A nanobody against bacterial cytidine deaminase: questions and answers on its binding loops

One glutamate stands out on this patch of the target: an acidic side chain on a strand, with mostly nonpolar neighbours. The target is cytidine deaminase from bacteria, an enzyme that converts cytidine to uridine. The binder is a nanobody, which reaches the patch with its three variable loops, CDR1, CDR2 and CDR3. The structures and the direction of every binding change below are computer predictions, and no measurement has confirmed them.

Target sequence: MKVDDILIEKARQAREHAYAPYSGFKVGAALLAQNGEIYTGCNVENASYGLTSCAERNAVFKAVCAGERKFERLALVTDLVNPAAPCGACRQVLAEFAPDLTVIMANTRGEKRITTVRELLPYAFTPADLKEVSNSYRLIEQK
Starting nanobody sequence: QVQLQESGGGLVQPGGSLRLSCAASGTTVRDNNMGWYRQAPGKERELVASISISGALRYAESVEGRFTISRDNVKNTLYLQMNSLKPEDTAMYYCRDIILQSWGQGTQVTVSS

In silico complex, binder last:
Amino acid sequence: MKVDDILIEKARQAREHAYAPYSGFKVGAALLAQNGEIYTGCNVENASYGLTSCAERNAVFKAVCAGERKFERLALVTDLVNPAAPCGACRQVLAEFAPDLTVIMANTRGEKRITTVRELLPYAFTPADLKEVSNSYRLIEQK
Amino acid sequence: QVQLQESGGGLVQPGGSLRLSCAASGTTVRDNNMGWYRQAPGKERELVASISISGALRYAESVEGRFTISRDNVKNTLYLQMNSLKPEDTAMYYCRDIILQSWGQGTQVTVSS
């Protein structure tokens, strides 16, 4: 059994727990850490839509809270004919930890597409950009 | 069905070397997260060395610099080269497919004068 098939199946199982009463759009995620642990997530909607948390974000937060910050593959499962990509906010969350992360976008019908976070979010704002900005700002203020 | 068959254990004097092999079937060592674990009597099973999908290596502090994990994708075999062996390395050594959580039967390594 290939690793990507294992991740897709775990994401599919996680999708079954999605809390999506407002959209009906259920997403599951399975995140593979460098140590071989798999962290799953599903989307959790809120009546205040801006508080909704996506499946991949919940998987990342679960992993970070467990002490894991190095990630190698992510599977996302939706039931769309064309497998859905992460939303822009979640692309930024993923880019914080793993800009080279392989992302498997799959549906429940056997279709999949494979990409990377770097391809999904070119020119992402990164921690390095913050250091550069902070250093420039401190130099100006010291004058 | 995943099957992992370890070999290469035995009795060796301190400072000696052994090479453990793990022949895999029903899974691949390439593009997988594979590891060697060990368990001394009365102790918990512990990670010795692992290699991730991307090839990132991890070693227990007690073996770093002495042990080397590797894989042969053609033979579908995982290796552990163990150099400068110490009595503390005495344990049953297990091969593991970390993602499928499958274990081999183990091979005994005994380091004694």

Residues are numbered sequentially along each chain. The glutamate is the target's E72. Near it lie the target's V3 and I6 on a helix, L32 and G36 on strands, and Q34 and N35 in a loop. In the starting model, the binder's S52, I53 and S54 (CDR2) hydrogen-bond to E72, while I53 and CDR3 residues I98, I99 and L100 cover nonpolar parts of the patch. Each candidate below alters the best design so far.

1. Q: In CDR1, D31→S swaps an acidic side chain for a small polar one. What happens to computed binding? A: It goes down sharply, and the best design so far stays as it is. D31 only grazes the target's V3, and with S31 the model no longer places the binder with confidence. So slight a contact does not explain so large a drop; the lost negative charge may matter.

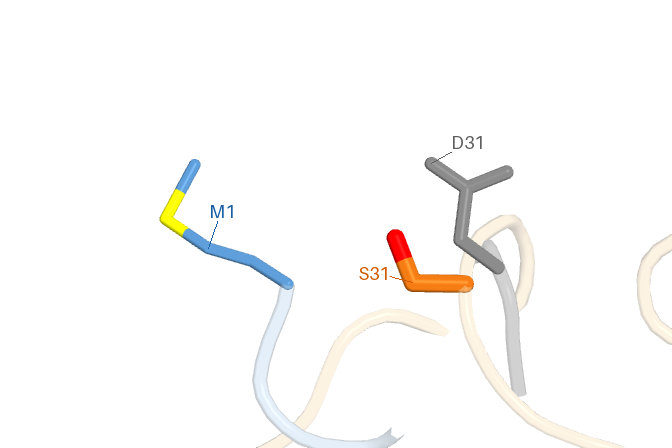
Close-up of D31→S with the target's M1; the old side chain is gray, the new one orange and the target's residues blue. Dashes in these pictures mark polar contacts in a single prediction; the discussion ignores those that don't recur across predictions.

2. Q: In CDR3, I98→V trims a nonpolar side chain. Does the prediction shift? A: Hardly: computed binding stays about level, and the change is not carried forward. I98 rests against the target's G36, and V98 does the same. Both side chains are nonpolar, which probably explains why the smaller one serves equally well.

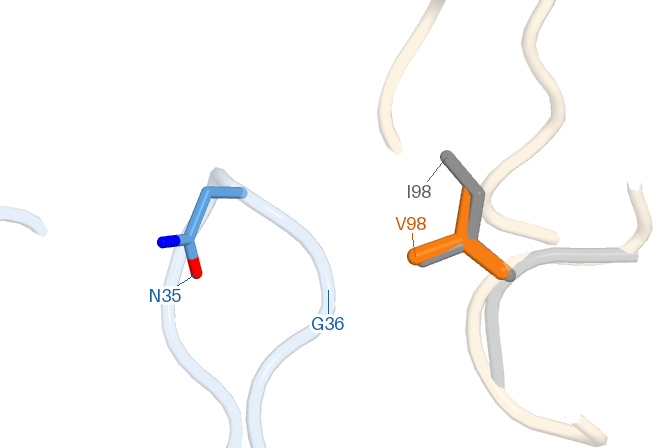
Close-up of I98→V beside the target's N35 and G36.

3. Q: In CDR2, I53→N puts a polar amide where a nonpolar side chain was. How does this candidate fare? A: Computed binding goes down by a wide margin, so the change is dropped. I53 sits against the target's V3 and L32, and its backbone hydrogen-bonds to E72. With N53 no reliable placement remains, probably because a polar side chain suits those nonpolar neighbours poorly.

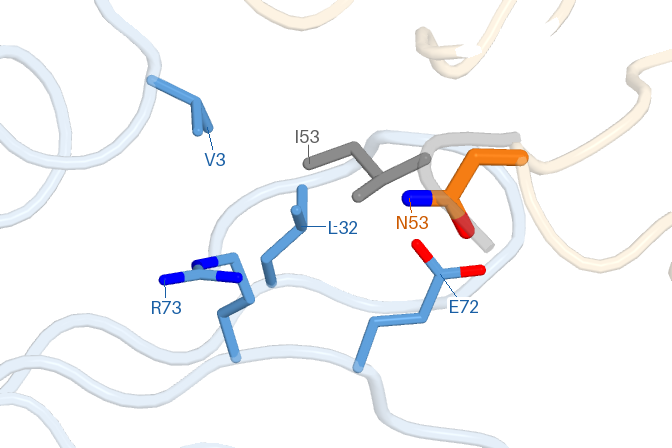
Close-up of I53→N with the target's V3, L32, E72 and R73.

4. Q: Two neighbours in CDR1 change together, D31→A + N32→V, leaving two nonpolar side chains. Up or down? A: Down, and far; the best design so far is kept. Both original residues only skim the target's V3, and the model loses its confident placement of the pair. Removing the charge at 31 may contribute, but this candidate cannot separate the two changes.

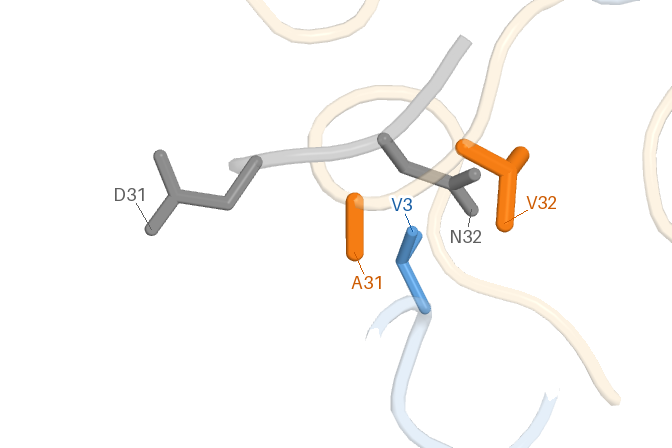
Close-up of D31→A + N32→V near the target's V3.

5. Q: D31→T again replaces the CDR1 aspartate, this time with a slightly larger neutral residue. What does the model say? A: Computed binding goes down steeply, and the change is discarded. The light touch on the target's V3 gives way to an uncertain pose. Serine and threonine are both polar but uncharged, so the loss of negative charge remains a plausible reason, though the contacts do not show why it matters.

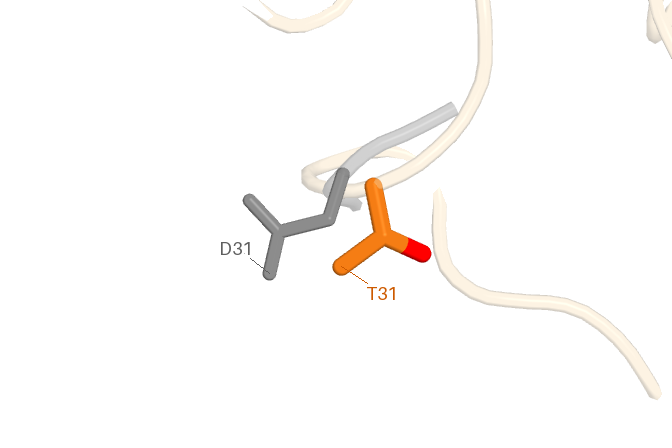
Close-up of D31→T, with no target residue close enough to be drawn.

6. Q: In CDR2, R58→K exchanges one positive side chain for another. Is there an effect? A: Computed binding is essentially unchanged, and R58 stays. R58 brushes the target's N35, whereas K58 holds no lasting contact, and I98 also loses its packing against G36. Keeping the positive charge may help offset these losses, but the contacts alone do not settle it.

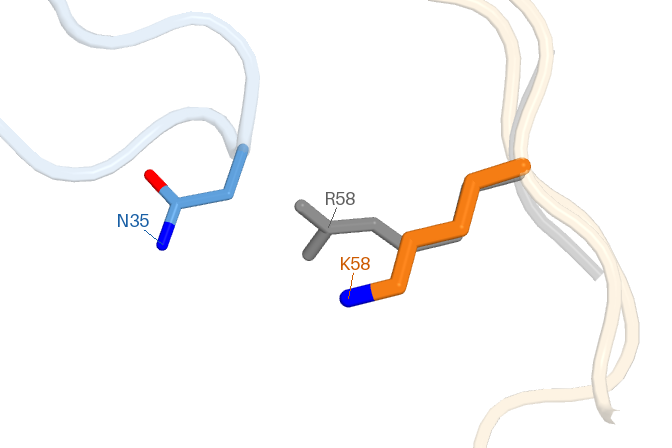
Close-up of R58→K beside the target's N35.

7. Q: I98→M gives CDR3 a longer, more flexible nonpolar side chain. Where does computed binding go? A: It goes down, plainly though not drastically, and I98 is retained. M98 leaves the target's G36 and lies against N35 instead. Elsewhere I53 now packs against E72, and the backbone of S54 hydrogen-bonds to it, yet these gains do not rescue the prediction. Methionine's extra length probably fits less well here.

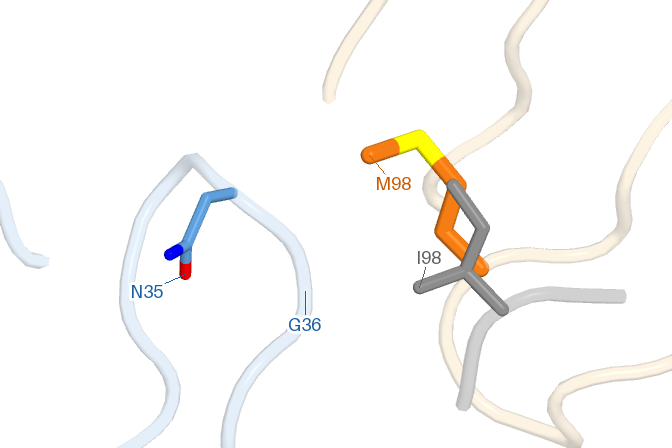
Close-up of I98→M with the target's N35 and G36.

8. Q: In CDR2, S52→D replaces a small neutral side chain with an acidic one. What follows? A: A large fall in computed binding, so S52 remains. S52 packs against the target's Q34 and hydrogen-bonds to E72; D52 leaves no trustworthy pose. Two negative charges brought close together repel, which is the likely problem beside E72.

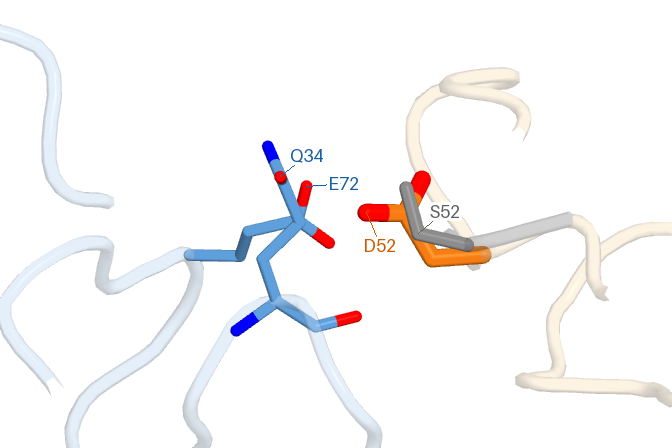
Close-up of S52→D, laid onto the earlier design's pose, with the target's Q34 and E72.

9. Q: One change in CDR1 and one in CDR3 come together, N33→D + L100→R, each bringing in a charge. How does the pair do? A: Badly: computed binding goes down a great deal, and neither change is kept. N33 hydrogen-bonds to the backbone of the target's Q34 and packs on G36, while L100 covers I6. Neither new residue is placed with confidence. Charge may suit these spots poorly, but the blame cannot be divided.

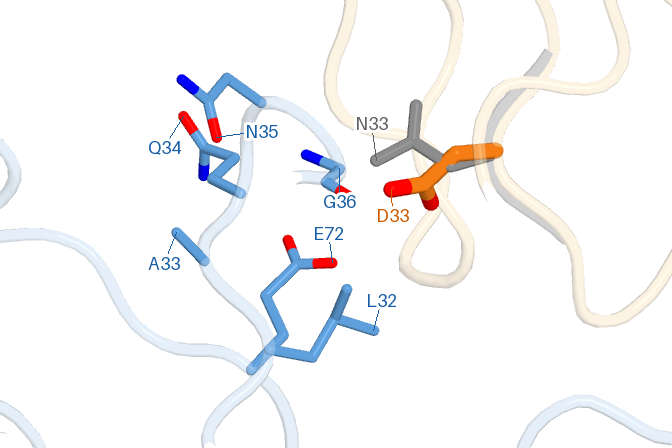
Close-up of N33→D, laid onto the earlier design's pose, with the target's L32, A33, Q34, N35, G36 and E72.

10. Q: N32→Y places a large aromatic side chain in CDR1. Does it pay? A: Not noticeably; computed binding stays about the same and N32 is kept. Y32 packs on the target's V3 and hydrogen-bonds to the backbone of M1, and R58 forms a salt bridge with E68. Meanwhile I53 loses its backbone hydrogen bond to E72, and L100 its contact with I6. Gains and losses may simply cancel.

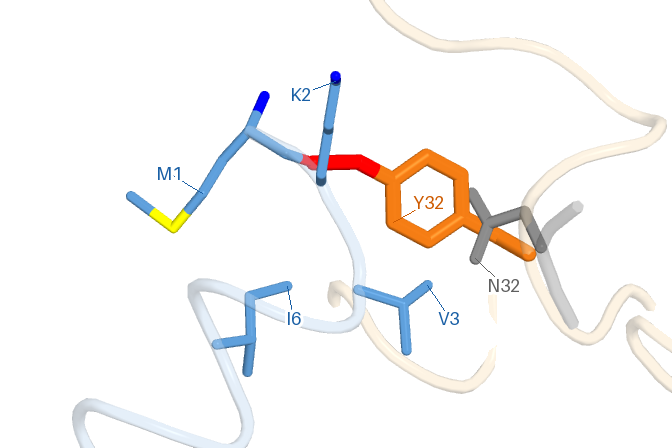
Close-up of N32→Y with the target's M1, K2, V3 and I6.

11. Q: N32→G + S54→K removes a side chain from CDR1 and adds a long, positive one to CDR2. Which way does the prediction move? A: Computed binding goes up, and this candidate becomes the best design so far. G32 has no steady contact, and N33 no longer packs on G36. K54, where a serine had hydrogen-bonded to E72, packs on that glutamate, keeps a backbone hydrogen bond to it, and adds hydrogen bonds to T102 and the backbone of D100. Opposite charges make K54 a likely contributor, but the changes were not tried apart.

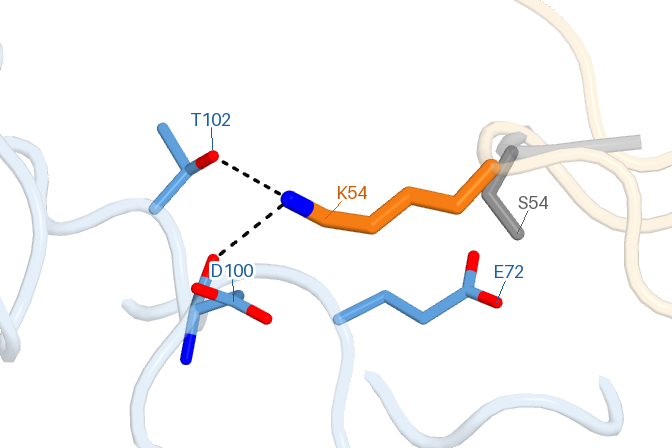
Close-up of S54→K with the target's E72, D100 and T102.

12. Q: Two CDR2 residues change on this new background, I53→R + A56→L. One gains charge, the other bulk. What is the result? A: Computed binding goes down heavily, and both changes are dropped. I53 packs on the target's V3 and its backbone bonds to E72; A56 lies against Q34. Neither replacement is confidently placed. A charged side chain is a poor match for V3, but the part played by L56 is unclear.

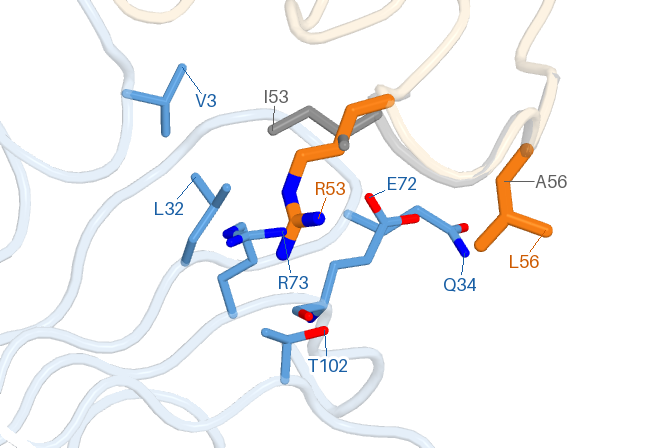
Close-up of I53→R + A56→L, laid onto the earlier design's pose, with the target's V3, L32, Q34, E72, R73 and T102.

13. Q: I53→N returns, now in the design that carries G32 and K54. Does the new background change the answer? A: No, computed binding again goes down by a large amount, and I53 stays. Its packing on the target's V3 and its backbone hydrogen bond to E72 give way to an unsettled pose. As before, a polar amide probably cannot replace the nonpolar side chain.

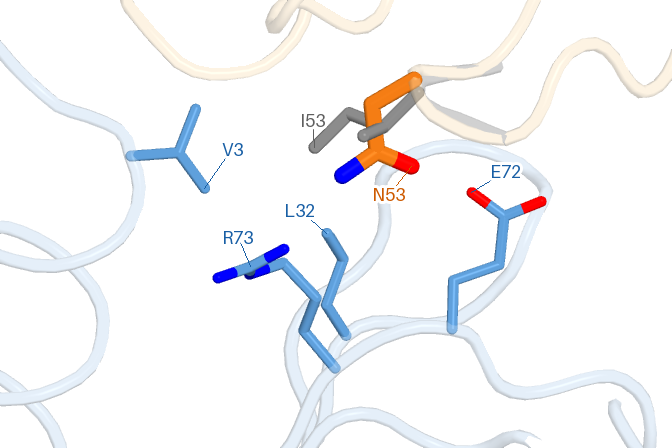
Close-up of I53→N, laid onto the earlier design's pose, with the target's V3, L32, E72 and R73.

14. Q: In CDR1, N33→V trades a polar side chain for a nonpolar one. Gain or loss? A: A gain: computed binding goes up, and V33 enters the best design so far. N33 had hydrogen-bonded to the backbone of the target's Q34; V33 packs on G36 instead. K54 gives up its bond to T102. Nonpolar packing seems to be worth more here than the polar contacts lost.

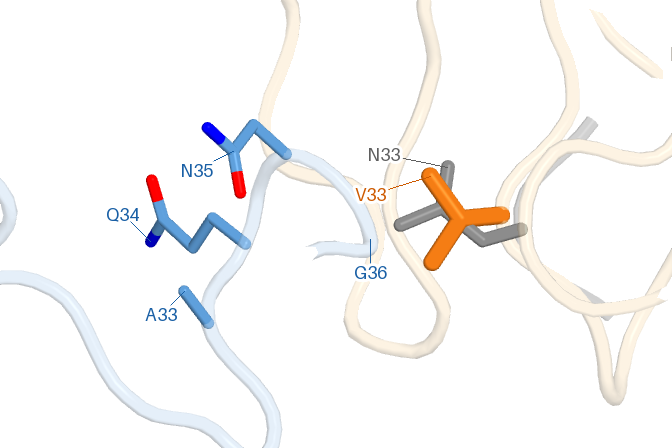
Close-up of N33→V with the target's A33, Q34, N35 and G36.

15. Q: I53→R is now tried without a partner. What does it do by itself? A: It sends computed binding far down, and I53 is kept. The contacts with the target's V3 and E72 are replaced by a pose the model cannot commit to. Arginine's charge probably clashes with the need for a nonpolar side chain, and this change alone is enough for a large drop.

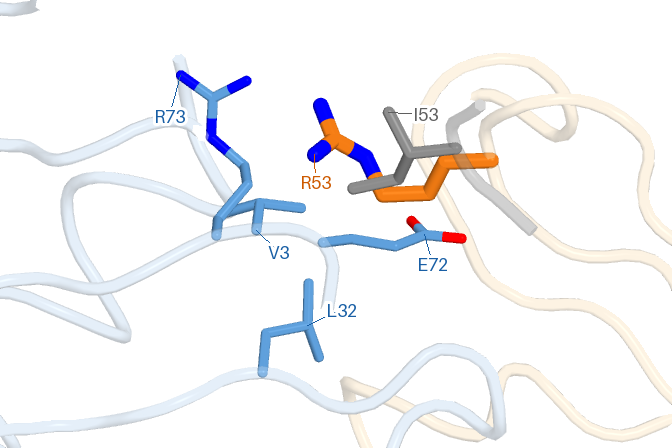
Close-up of I53→R with the target's V3, L32, E72 and R73.

16. Q: At the start of CDR1, G26→N adds a polar side chain. Does it register? A: Barely, if at all: computed binding holds steady, and G26 remains. The backbone at this position hydrogen-bonds to the target's K2 both before and after. Since that bond does not depend on the side chain, a neutral result is unsurprising.

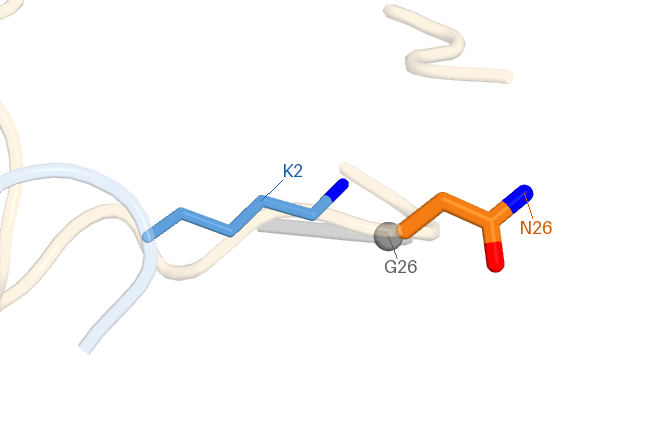
Close-up of G26→N beside the target's K2.

17. Q: In CDR3, I99→V shortens a nonpolar side chain slightly. What becomes of the prediction? A: Computed binding goes up, and V99 is carried forward. I99 packs on the target's V3 and L32; V99 keeps both and also reaches I6, while L100 now packs on K2. The smaller nonpolar side chain may settle more closely among these neighbours.

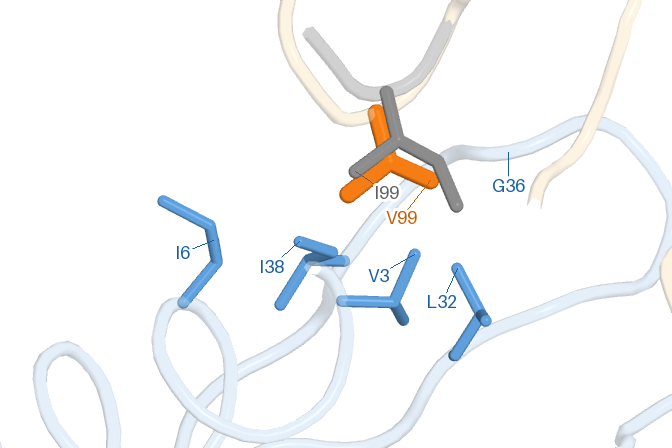
Close-up of I99→V with the target's V3, I6, L32, G36 and I38.

The overall best is this last candidate, which carries N32→G, N33→V, S54→K and I99→V. Its computed binding is far above that of the starting design, and its pose is predicted with confidence.

Final nanobody sequence: QVQLQESGGGLVQPGGSLRLSCAASGTTVRDGVMGWYRQAPGKERELVASISIKGALRYAESVEGRFTISRDNVKNTLYLQMNSLKPEDTAMYYCRDIVLQSWGQGTQVTVSS

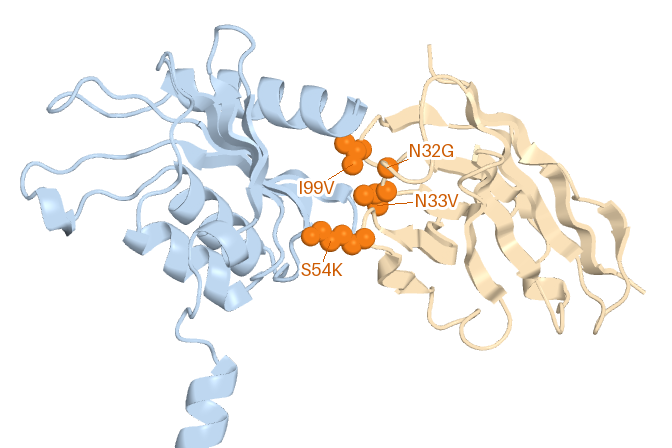
The whole final complex, with the target pale blue, the binder pale orange and the side chains that differ from the start shown as orange spheres.

What does this target want from a binder? The predictions favor a nonpolar centre. Binder position 53 should stay isoleucine against the target's V3, since asparagine and arginine each fail there alone. Position 99 favors valine among V3, I6 and L32, and position 33 favors valine against G36. Position 98 accepts isoleucine or valine, but not the longer methionine. Leucine at 100 suits I6 and K2; arginine there was tried only alongside N33→D, so its own cost is unknown.

Around E72, the predictions favor a small neutral serine at 52 and warn against an acid there. Lysine at 54 looks well matched to the glutamate, though it arrived together with glycine at 32. Aspartate at 31 is best left alone: serine and threonine each cost a great deal, for reasons the contacts do not reveal. Positions 26 and 58 tolerated the single changes tried, as 32 did with tyrosine, so they offer less leverage. A larger residue at 56 remains an open question, because it was never tested by itself.